Designing a minibinder against a Mesorhizobium plasmid stabilization protein

The site on this plasmid stabilization protein, from an unclassified Mesorhizobium, mixes aliphatic and aromatic side chains with acidic ones across a largely helical surface. A binder has to shield the greasy groups from water while leaving the neighbouring charges solvated or suitably paired.

The target sequence is: MPRVGWSRDALDDLDEAIAHIGFDAPKSAHLVLDRIEAAVDLLAETPAGRMGRVSGTHEWHVRQTPYIIAYSLTDETLNILRVIHGARDWPEGEWRAE

The starting binder, a helical miniprotein of 82 residues, is: MSDKEVLKELFKLFKKLEEQKKNKGRPSSKTMKQFVDVADKYPEELKNALKTSKLKDKKFLDFAPVILPLALFKQKALKAQQ

Backbone model:
Amino acid sequence: MPRVGWSRDALDDLDEAIAHIGFDAPKSAHLVLDRIEAAVDLLAETPAGRMGRVSGTHEWHVRQTPYIIAYSLTDETLNILRVIHGARDWPEGEWRAE
Amino acid sequence: MSDKEVLKELFKLFKKLEEQKKNKGRPSSKTMKQFVDVADKYPEELKNALKTSKLKDKKFLDFAPVILPLALFKQKALKAQQ
């Protein structure tokens, strides 16, 4: 299993995202944090071939949130580089419940 | 810091965030970072204080419990790197 490492930038991104959501919508913040954690767990368990064919950084959309995880995979380490608010509104039709 | 001192400091910062939202439309990132930093330093004190709190501010009591899981998540993530 690859180790999971978080850059300082990614931890700061997480703080900004969760704390600001939580200030206005605490239940949504709990949900987003849970979904980010689950996405990182899934990425850590993903077969290397799915991520490794074209080297460089990769992006994974955290389902039902506007957040994208930017990461890389290096020798047994999943590197979480950034947690990005999407460049535009949440995908049409996927996030209308909240 | 004691449980009560942590809660008092976080509540003070929370009221500042509310004032900033009222005056400027959003809380400042600097004040929010101060809140998160206190929770990162004293997560057990915050946890204990929330259990026994007699505060009646519903918004604070909804917000502060979000920050505790965030602090614990970061501790877990940093520990796994070592």
């Amino acid at each position: 299993m690859p180790r999971v490492g978080w850059s300082r930038d990614a931890l700061d991104d997480l703080d900004e995202a969760i704390a600001h959501i939580g200030f206005d919508a605490p239940k949504s913040a709990h949900l987003v944090l849970d979904r980010i954690e689950a996405a990182v767990d899934l990425l850590a368990e993903t077969p290397a071939g799915r991520m490794g064919r074209v080297s460089g950084t990769h992006e994974w959309h955290v389902r039902q949130t506007p957040y994208i995880i930017a990461y890389s995979l290096t020798d047994e380490t999943l590197n979480i580089l950034r947690v990005i608010h999407g460049a535009r509104d949440w995908p049409e039709g996927e996030w209308r419940a909240e | 810091m004691s449980d009560k001192e942590v809660l008092k400091e976080l509540f003070k910062l929370f009221k500042k965030l509310e004032e900033q939202k009222k005056n400027k439309g959003r809380p400042s990132s600097k004040t929010m970072k101060q809140f998160v930093d206190v929770a990162d330093k004293y997560p057990e004190e915050l946890k204990n204080a929330l259990k026994t709190s007699k505060l009646k501010d519903k918004k604070f009591l909804d917000f502060a419990p979000v920050i505790l899981p965030l602090a614990l998540f970061k501790q877990k993530a940093l520990k796994a790197q070592q």

All structures and outcomes here are computed predictions, plausible but untested by experiment.

At the start, the binder's first helix and the following loop gather around target Phe23, while its second helix lies against target Asp15, Ala19 and His20. Its fourth helix runs from target Pro26, past Ile18 and Leu14, to the strand carrying Trp6. Each design below mutates the parent sequence, meaning the best binder so far, and is compared with it.

1. Glutamine goes in place of Val66 and methionine in place of Gln81, both on the binder's fourth helix. Val66 rests against target Pro26, Ala29 and His30, while Gln81 touches target Gly5 and hydrogen-bonds to the Trp6 backbone. The design is a much poorer predicted binder. It cannot be placed reliably on the target; burying a polar group and losing a hydrogen bond are both possible causes.

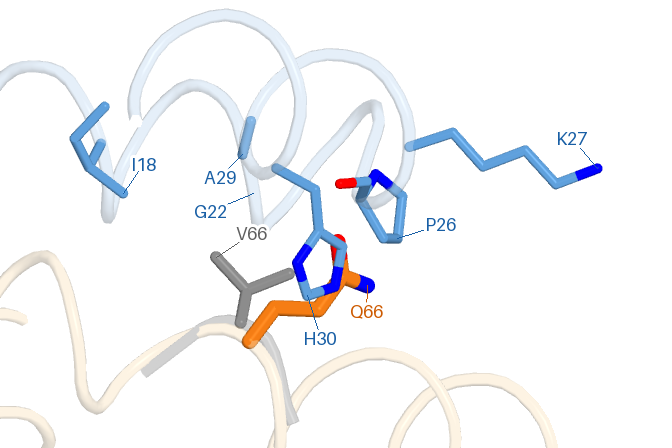
Glutamine in place of Val66, overlaid on the parent's pose near target Pro26, Ala29 and His30, with the old side chain gray, the new one orange and target residues blue. Only one of the repeated predictions is pictured each time, with dashes for its possible hydrogen bonds; the text goes by what most predictions agree on, which may be fewer bonds.

2. This design has serine in place of Lys21 in the first helix and isoleucine in place of Phe63 in the fourth. The lysine touches target Phe23 and forms a salt bridge with Asp24; the phenylalanine covers target Ala19, Gly22 and Phe23. Predicted binding is far poorer. No dependable pose emerges, perhaps because both mutations strip away surface around target Phe23.

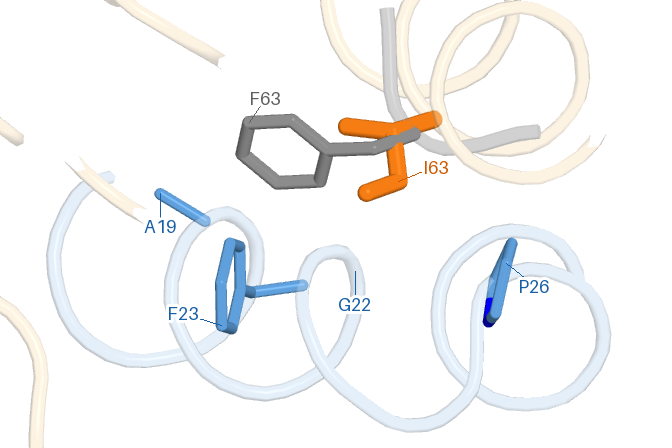
Isoleucine in place of Phe63, with target Ala19, Gly22 and Phe23.

3. Late in the fourth helix come leucine in place of Lys76 and isoleucine in place of Ala80. The old residues only graze target Glu37 and Arg3, respectively. The result is a much poorer predicted binder, with no trustworthy pose. Such faint original contacts do not explain so large a loss.

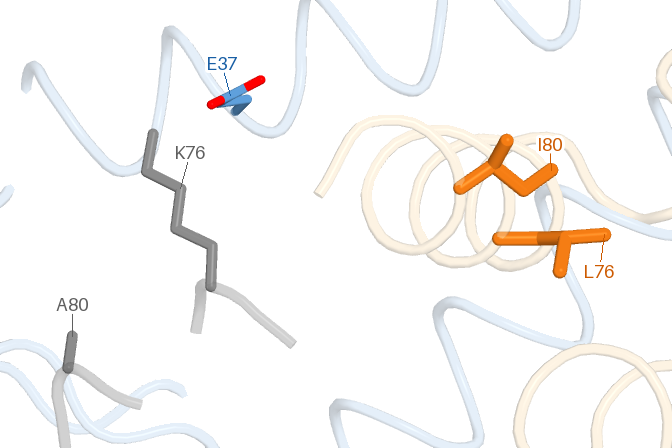
Leucine in place of Lys76 and isoleucine in place of Ala80, overlaid on the parent's pose near target Glu37.

4. The fourth helix takes valine in place of Asp62, which touches target Pro26, and aspartate in place of Phe73, which lies against target Trp6, Leu14 and Glu37. This is a poorer predicted binder. Val62 keeps its contact, but Asp73 finds no steady partner and the binder shifts. A carboxylate probably suits neither the hydrophobic patch nor the nearby glutamate.

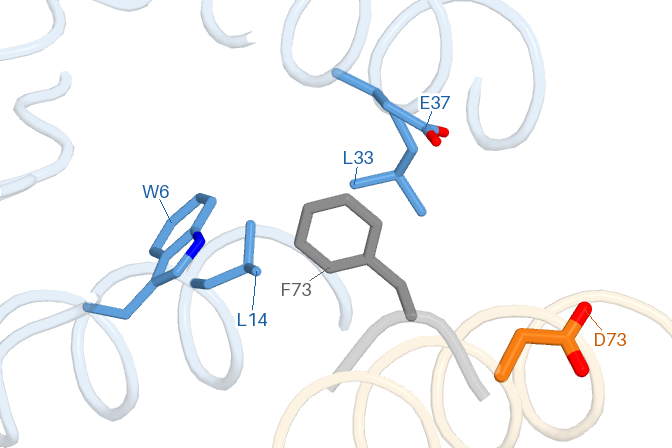
Aspartate in place of Phe73, with target Trp6, Leu14, Leu33 and Glu37.

5. Tyrosine appears in place of both Phe14, which meets target Phe23 from the first helix, and Lys76, which brushes target Glu37. The pair makes a poorer predicted binder. Tyr14 preserves the ring contact, while Tyr76 makes no lasting contact. The cost may lie in accommodating a hydroxyl or in removing a positive charge near an acid.

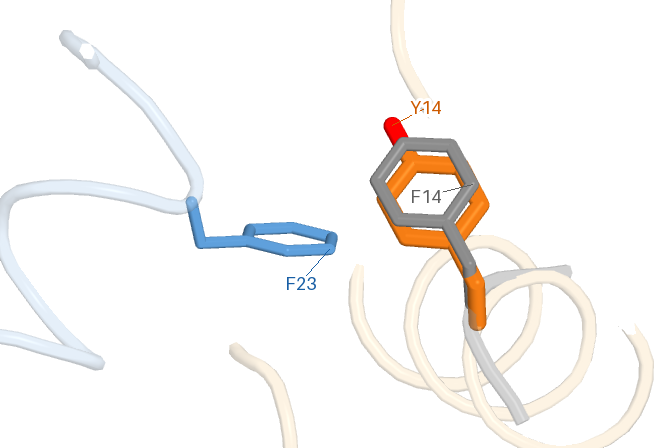
Tyrosine in place of Phe14, beside target Phe23.

6. The mutations are phenylalanine in place of Leu17, a first-helix neighbour of target Phe23, and histidine in place of Val66, which meets target Pro26, Ala29 and His30. Predicted binding is poorer. Phe17 still reaches target Phe23, though binder Met32 no longer does. His66 touches target Pro26 and hydrogen-bonds to its backbone but loses valine's other contacts, suggesting that the ring fits awkwardly.

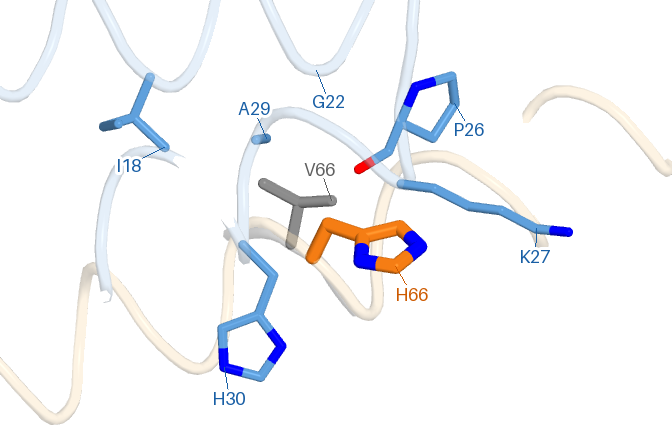
Histidine in place of Val66, with target Pro26, Ala29 and His30.

7. Leucine goes in place of Met32, which spans target Ala19, His20 and Phe23 from the second helix, and asparagine in place of Asp57, a loop residue without steady target contact. Predicted binding is about the same, so the parent sequence stays. Leu32 gives up target Phe23, while binder Lys33 gains salt bridges to target Asp12 and Asp15. These changes may offset each other.

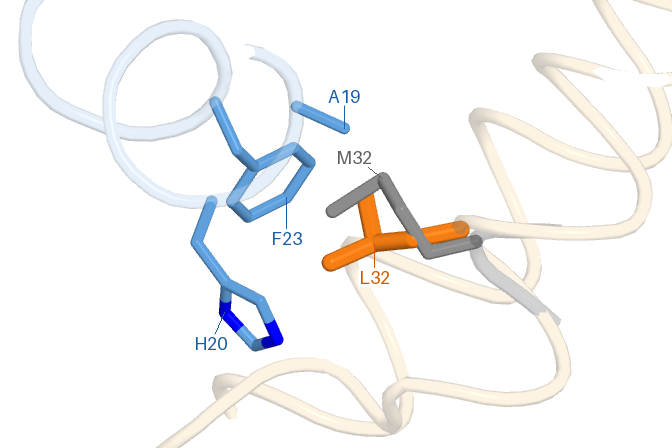
Leucine in place of Met32, with target Ala19, His20 and Phe23.

8. Here valine stands in place of Phe63, the ring over target Ala19, Gly22 and Phe23, and asparagine in place of Lys76, at the edge of target Glu37. A much poorer predicted binder results. Val63 no longer reaches target Ala19, and Asn76 has no steady partner. Glycine leaves a hollow on a helix surface that a broad ring probably fills better, although the lost charge may also matter.

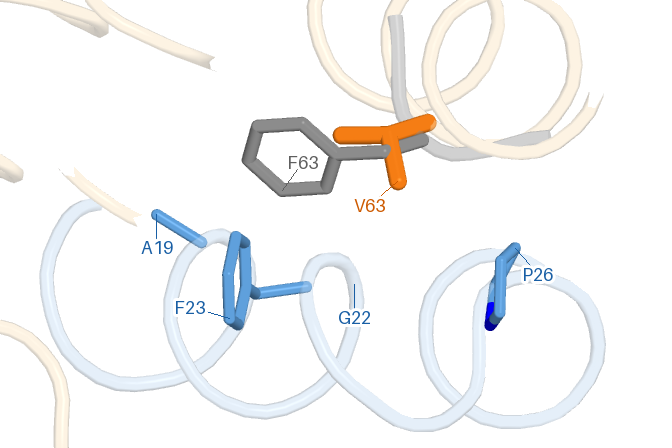
Valine in place of Phe63, with target Ala19, Gly22 and Phe23.

9. Glutamate in place of Val66 accompanies methionine in place of Leu70, one turn along the fourth helix. The valine contacts target Pro26, Ala29 and His30, and the leucine contacts target Leu14, Ile18 and Leu33. This design is a far poorer predicted binder. Glu66 touches target Pro26 and Lys27 and hydrogen-bonds to His30, while Met70 trades target Leu14 for Ala29 and His30. The binder shifts, suggesting that the longer side chains do not fit the original arrangement.

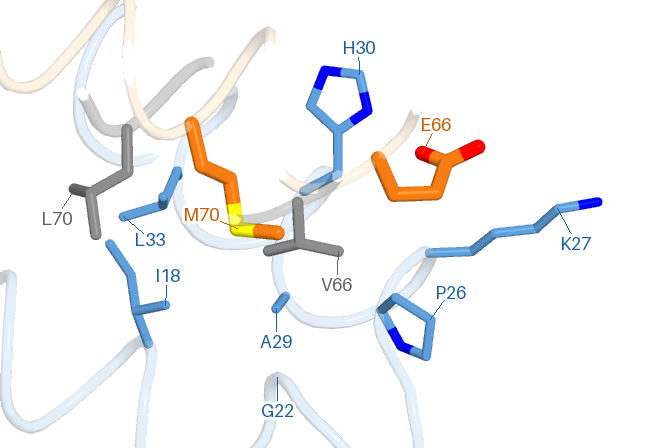
Methionine in place of Leu70 and glutamate in place of Val66, with target Ile18, Pro26, His30 and Leu33.

10. The binder receives phenylalanine in place of Met32, against target Ala19, His20 and Phe23, and alanine in place of Leu70, against target Leu14, Ile18 and Leu33. It is a poorer predicted binder. Phe32 retains methionine's partners, but Ala70 reaches only target Ile18, so an underfilled hydrophobic patch is the likelier cause.

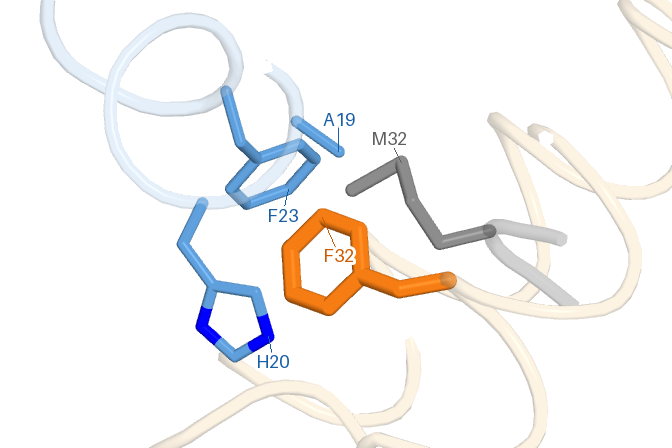
Phenylalanine in place of Met32, with target Ala19, His20 and Phe23.

11. Glycine goes in place of Asp62 and alanine in place of Val66. Both old residues touch target Pro26, and the valine also meets Ala29 and His30. The design is a better predicted binder and becomes the parent sequence. Ala66 stays against target Pro26, Gly62 only skims it, and binder Leu70 loses target Leu33. Less bulk may let the helix settle more comfortably, though neither mutation is tested alone.

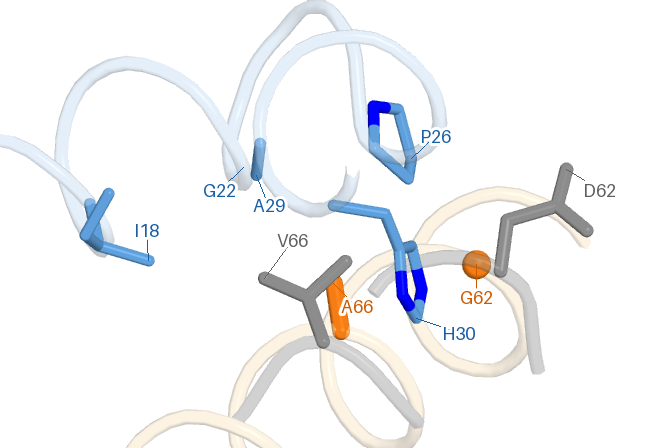
Alanine in place of Val66 and glycine in place of Asp62, with target Pro26, Ala29 and His30.

12. The only mutation is glutamine in place of Lys8, a first-helix residue with no consistent target contact. Predicted binding is essentially unchanged, and the mutation is not kept. The glutamine makes no steady contact either, so this charge seems to matter little.

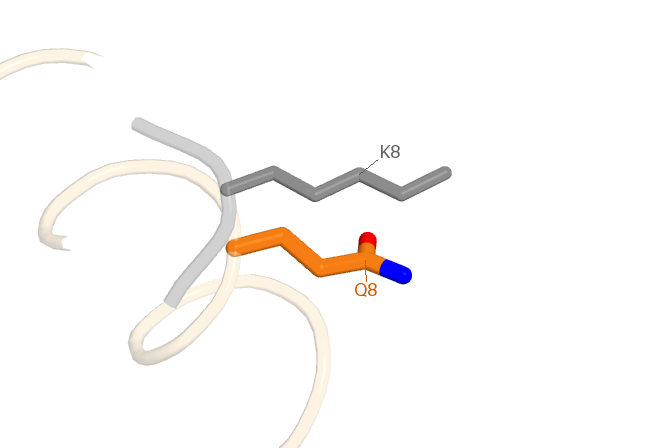
Glutamine in place of Lys8, with no target residue close enough to draw.

13. Serine goes in place of Arg26, which sits in the binder loop after the first helix without steadily engaging the target. This is a comparable predicted binder, and the parent sequence stands. Serine also finds no partner, which probably explains the indifference.

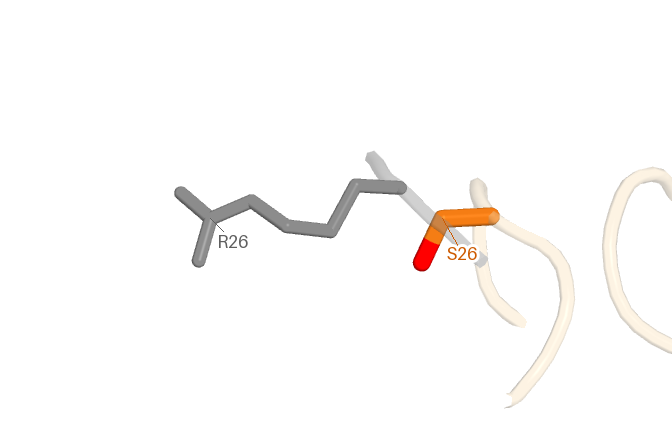
Serine in place of Arg26, with no target residue near enough to show.

14. This design carries glutamine in place of Lys21, the partner of target Phe23 and Asp24, and isoleucine in place of Leu70, which now touches target Leu14, Asp15 and Ile18. It is a much poorer predicted binder. Gln21 keeps target Phe23 but loses the salt bridge, and Ile70 loses target Leu14. Either the missing charge or the altered branching could be responsible.

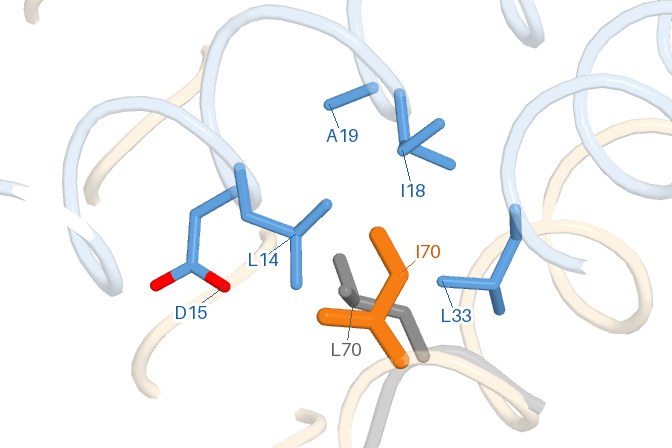
Isoleucine in place of Leu70, with target Leu14, Asp15 and Ile18.

15. Alanine stands in place of Lys74, a fourth-helix residue that lies along target Leu11 and forms a salt bridge with Asp15. Predicted binding is far poorer, and no reliable pose is found. This single mutation shows that the side chain matters, probably because it offers both a hydrocarbon stem for the leucine and a polar tip for the aspartate.

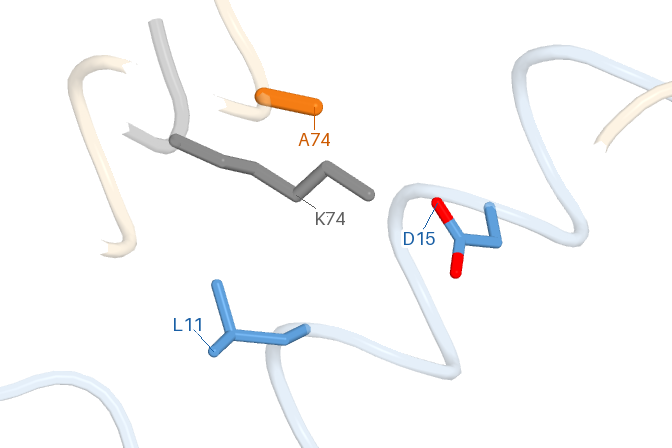
Alanine in place of Lys74, with target Leu11 and Asp15.

16. Valine in place of Leu70 is paired with glutamine in place of Lys74. The leucine touches target Leu14, Asp15 and Ile18, and the lysine engages target Leu11 and Asp15. Predicted binding holds about level, and neither mutation is carried forward. Val70 keeps leucine's partners and adds target Leu33. Gln74 keeps lysine's partners, hydrogen-bonding to target Asp15 and the Leu11 backbone. In this pairing, neutral hydrogen bonds can apparently stand in for the salt bridge.

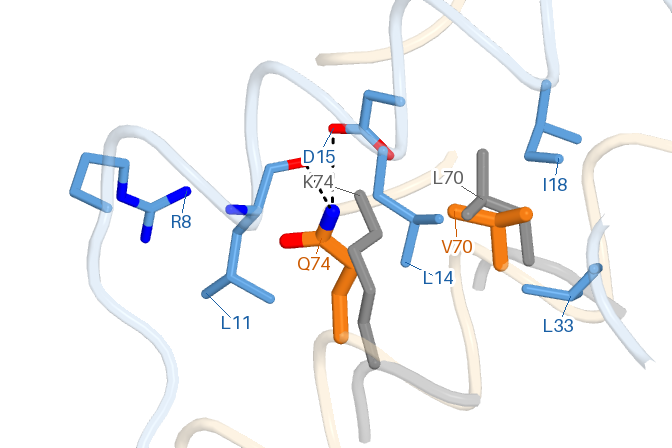
Valine in place of Leu70 and glutamine in place of Lys74, with target Leu11, Leu14, Asp15 and Ile18.

17. Alanine goes in place of Leu17, beside target Phe23, and leucine in place of Met32, across target Ala19, His20 and Phe23. Together they give a better predicted binder, which becomes the parent sequence. Ala17 still touches target Phe23, while Leu32 keeps only Ala19 and His20. Binder Ser29 gains a hydrogen bond to target His20, and binder Lys33 pairs with target Asp12 and Asp15. Leu32 and these salt bridges bring no net gain in design 7, so the benefit may depend on Ala17 or on the altered fourth helix.

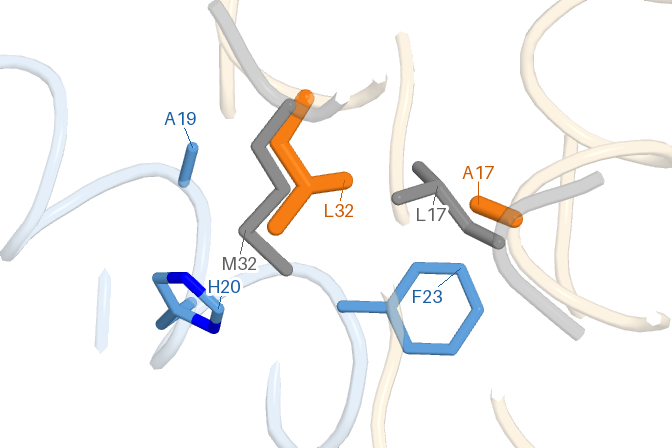
Leucine in place of Met32 and alanine in place of Leu17, with target Ala19, His20 and Phe23.

18. The mutations are histidine in place of Ser29, in the second helix, and tryptophan in place of Gln81. The serine hydrogen-bonds to target Glu16 and His20; the glutamine touches target Gly5 and makes backbone hydrogen bonds with Arg3 and Trp6. The outcome is a poorer predicted binder. His29 merely leans on target Glu16, and Trp81 grazes target Arg3 and Val4. The lost hydrogen bonds probably outweigh anything the rings add.

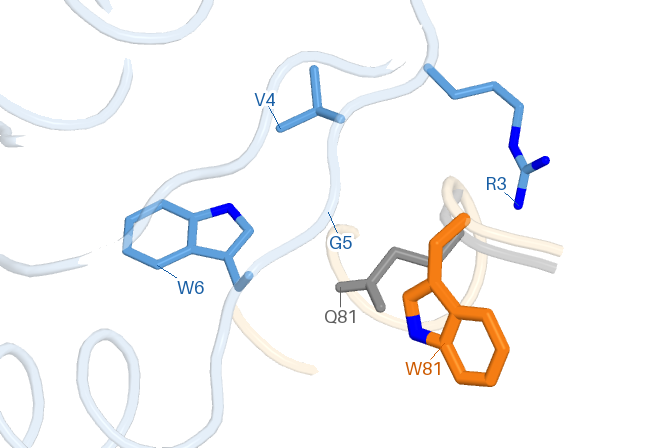
Tryptophan in place of Gln81, with target Arg3, Val4, Gly5 and Trp6.

19. Alanine goes in place of Pro69, which rests against target His30 from within the fourth helix. This is a better predicted binder, and the mutation is kept. Ala69 only brushes target His30 and Leu33, so added contact does not explain the gain. Alanine restores the backbone amide hydrogen that proline lacks, which may allow a more regular helix.

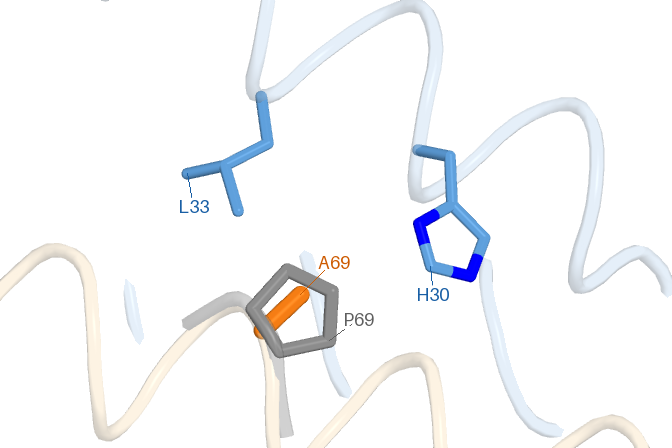
Alanine in place of Pro69, with target His30 and Leu33.

Design 19 is the best overall and a far better predicted binder than the start. Its new residues are Ala17, Leu32, Gly62, Ala66 and Ala69, and its interface is modelled with confidence.

The final sequence is: MSDKEVLKELFKLFKKAEEQKKNKGRPSSKTLKQFVDVADKYPEELKNALKTSKLKDKKFLGFAPAILALALFKQKALKAQQ

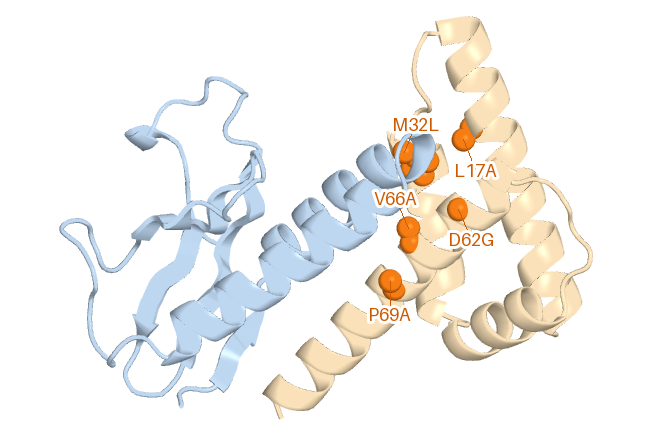
The final complex, with the target pale blue, the binder pale orange and side chains that differ from the start as orange spheres.

Against this target, the predictions favor a hydrophobic stripe along the binder's fourth helix: Phe63 over target Ala19, Gly22 and Phe23, Leu70 against target Leu14 and Ile18, and Phe73 beside target Trp6. Binder Phe14, Ala17 and Pro27 help enclose target Phe23. Small residues are favored at binder positions 62, 66 and 69, near target Pro26 and His30.

Around this core, the predictions favor polar partners: binder Lys21 for target Asp24, Lys76 for target Glu37, Gln81 for the target strand's backbone, and Lys74 for target Asp15. Glutamine at 74 is tolerated alongside valine at 70. The changes to avoid are alanine at 74, proline at 69, larger polar residues at 66, and loss of the rings at 63 and 73. The evidence is most direct at 69 and 74, since the other preferences rest on paired mutations or modelled contacts.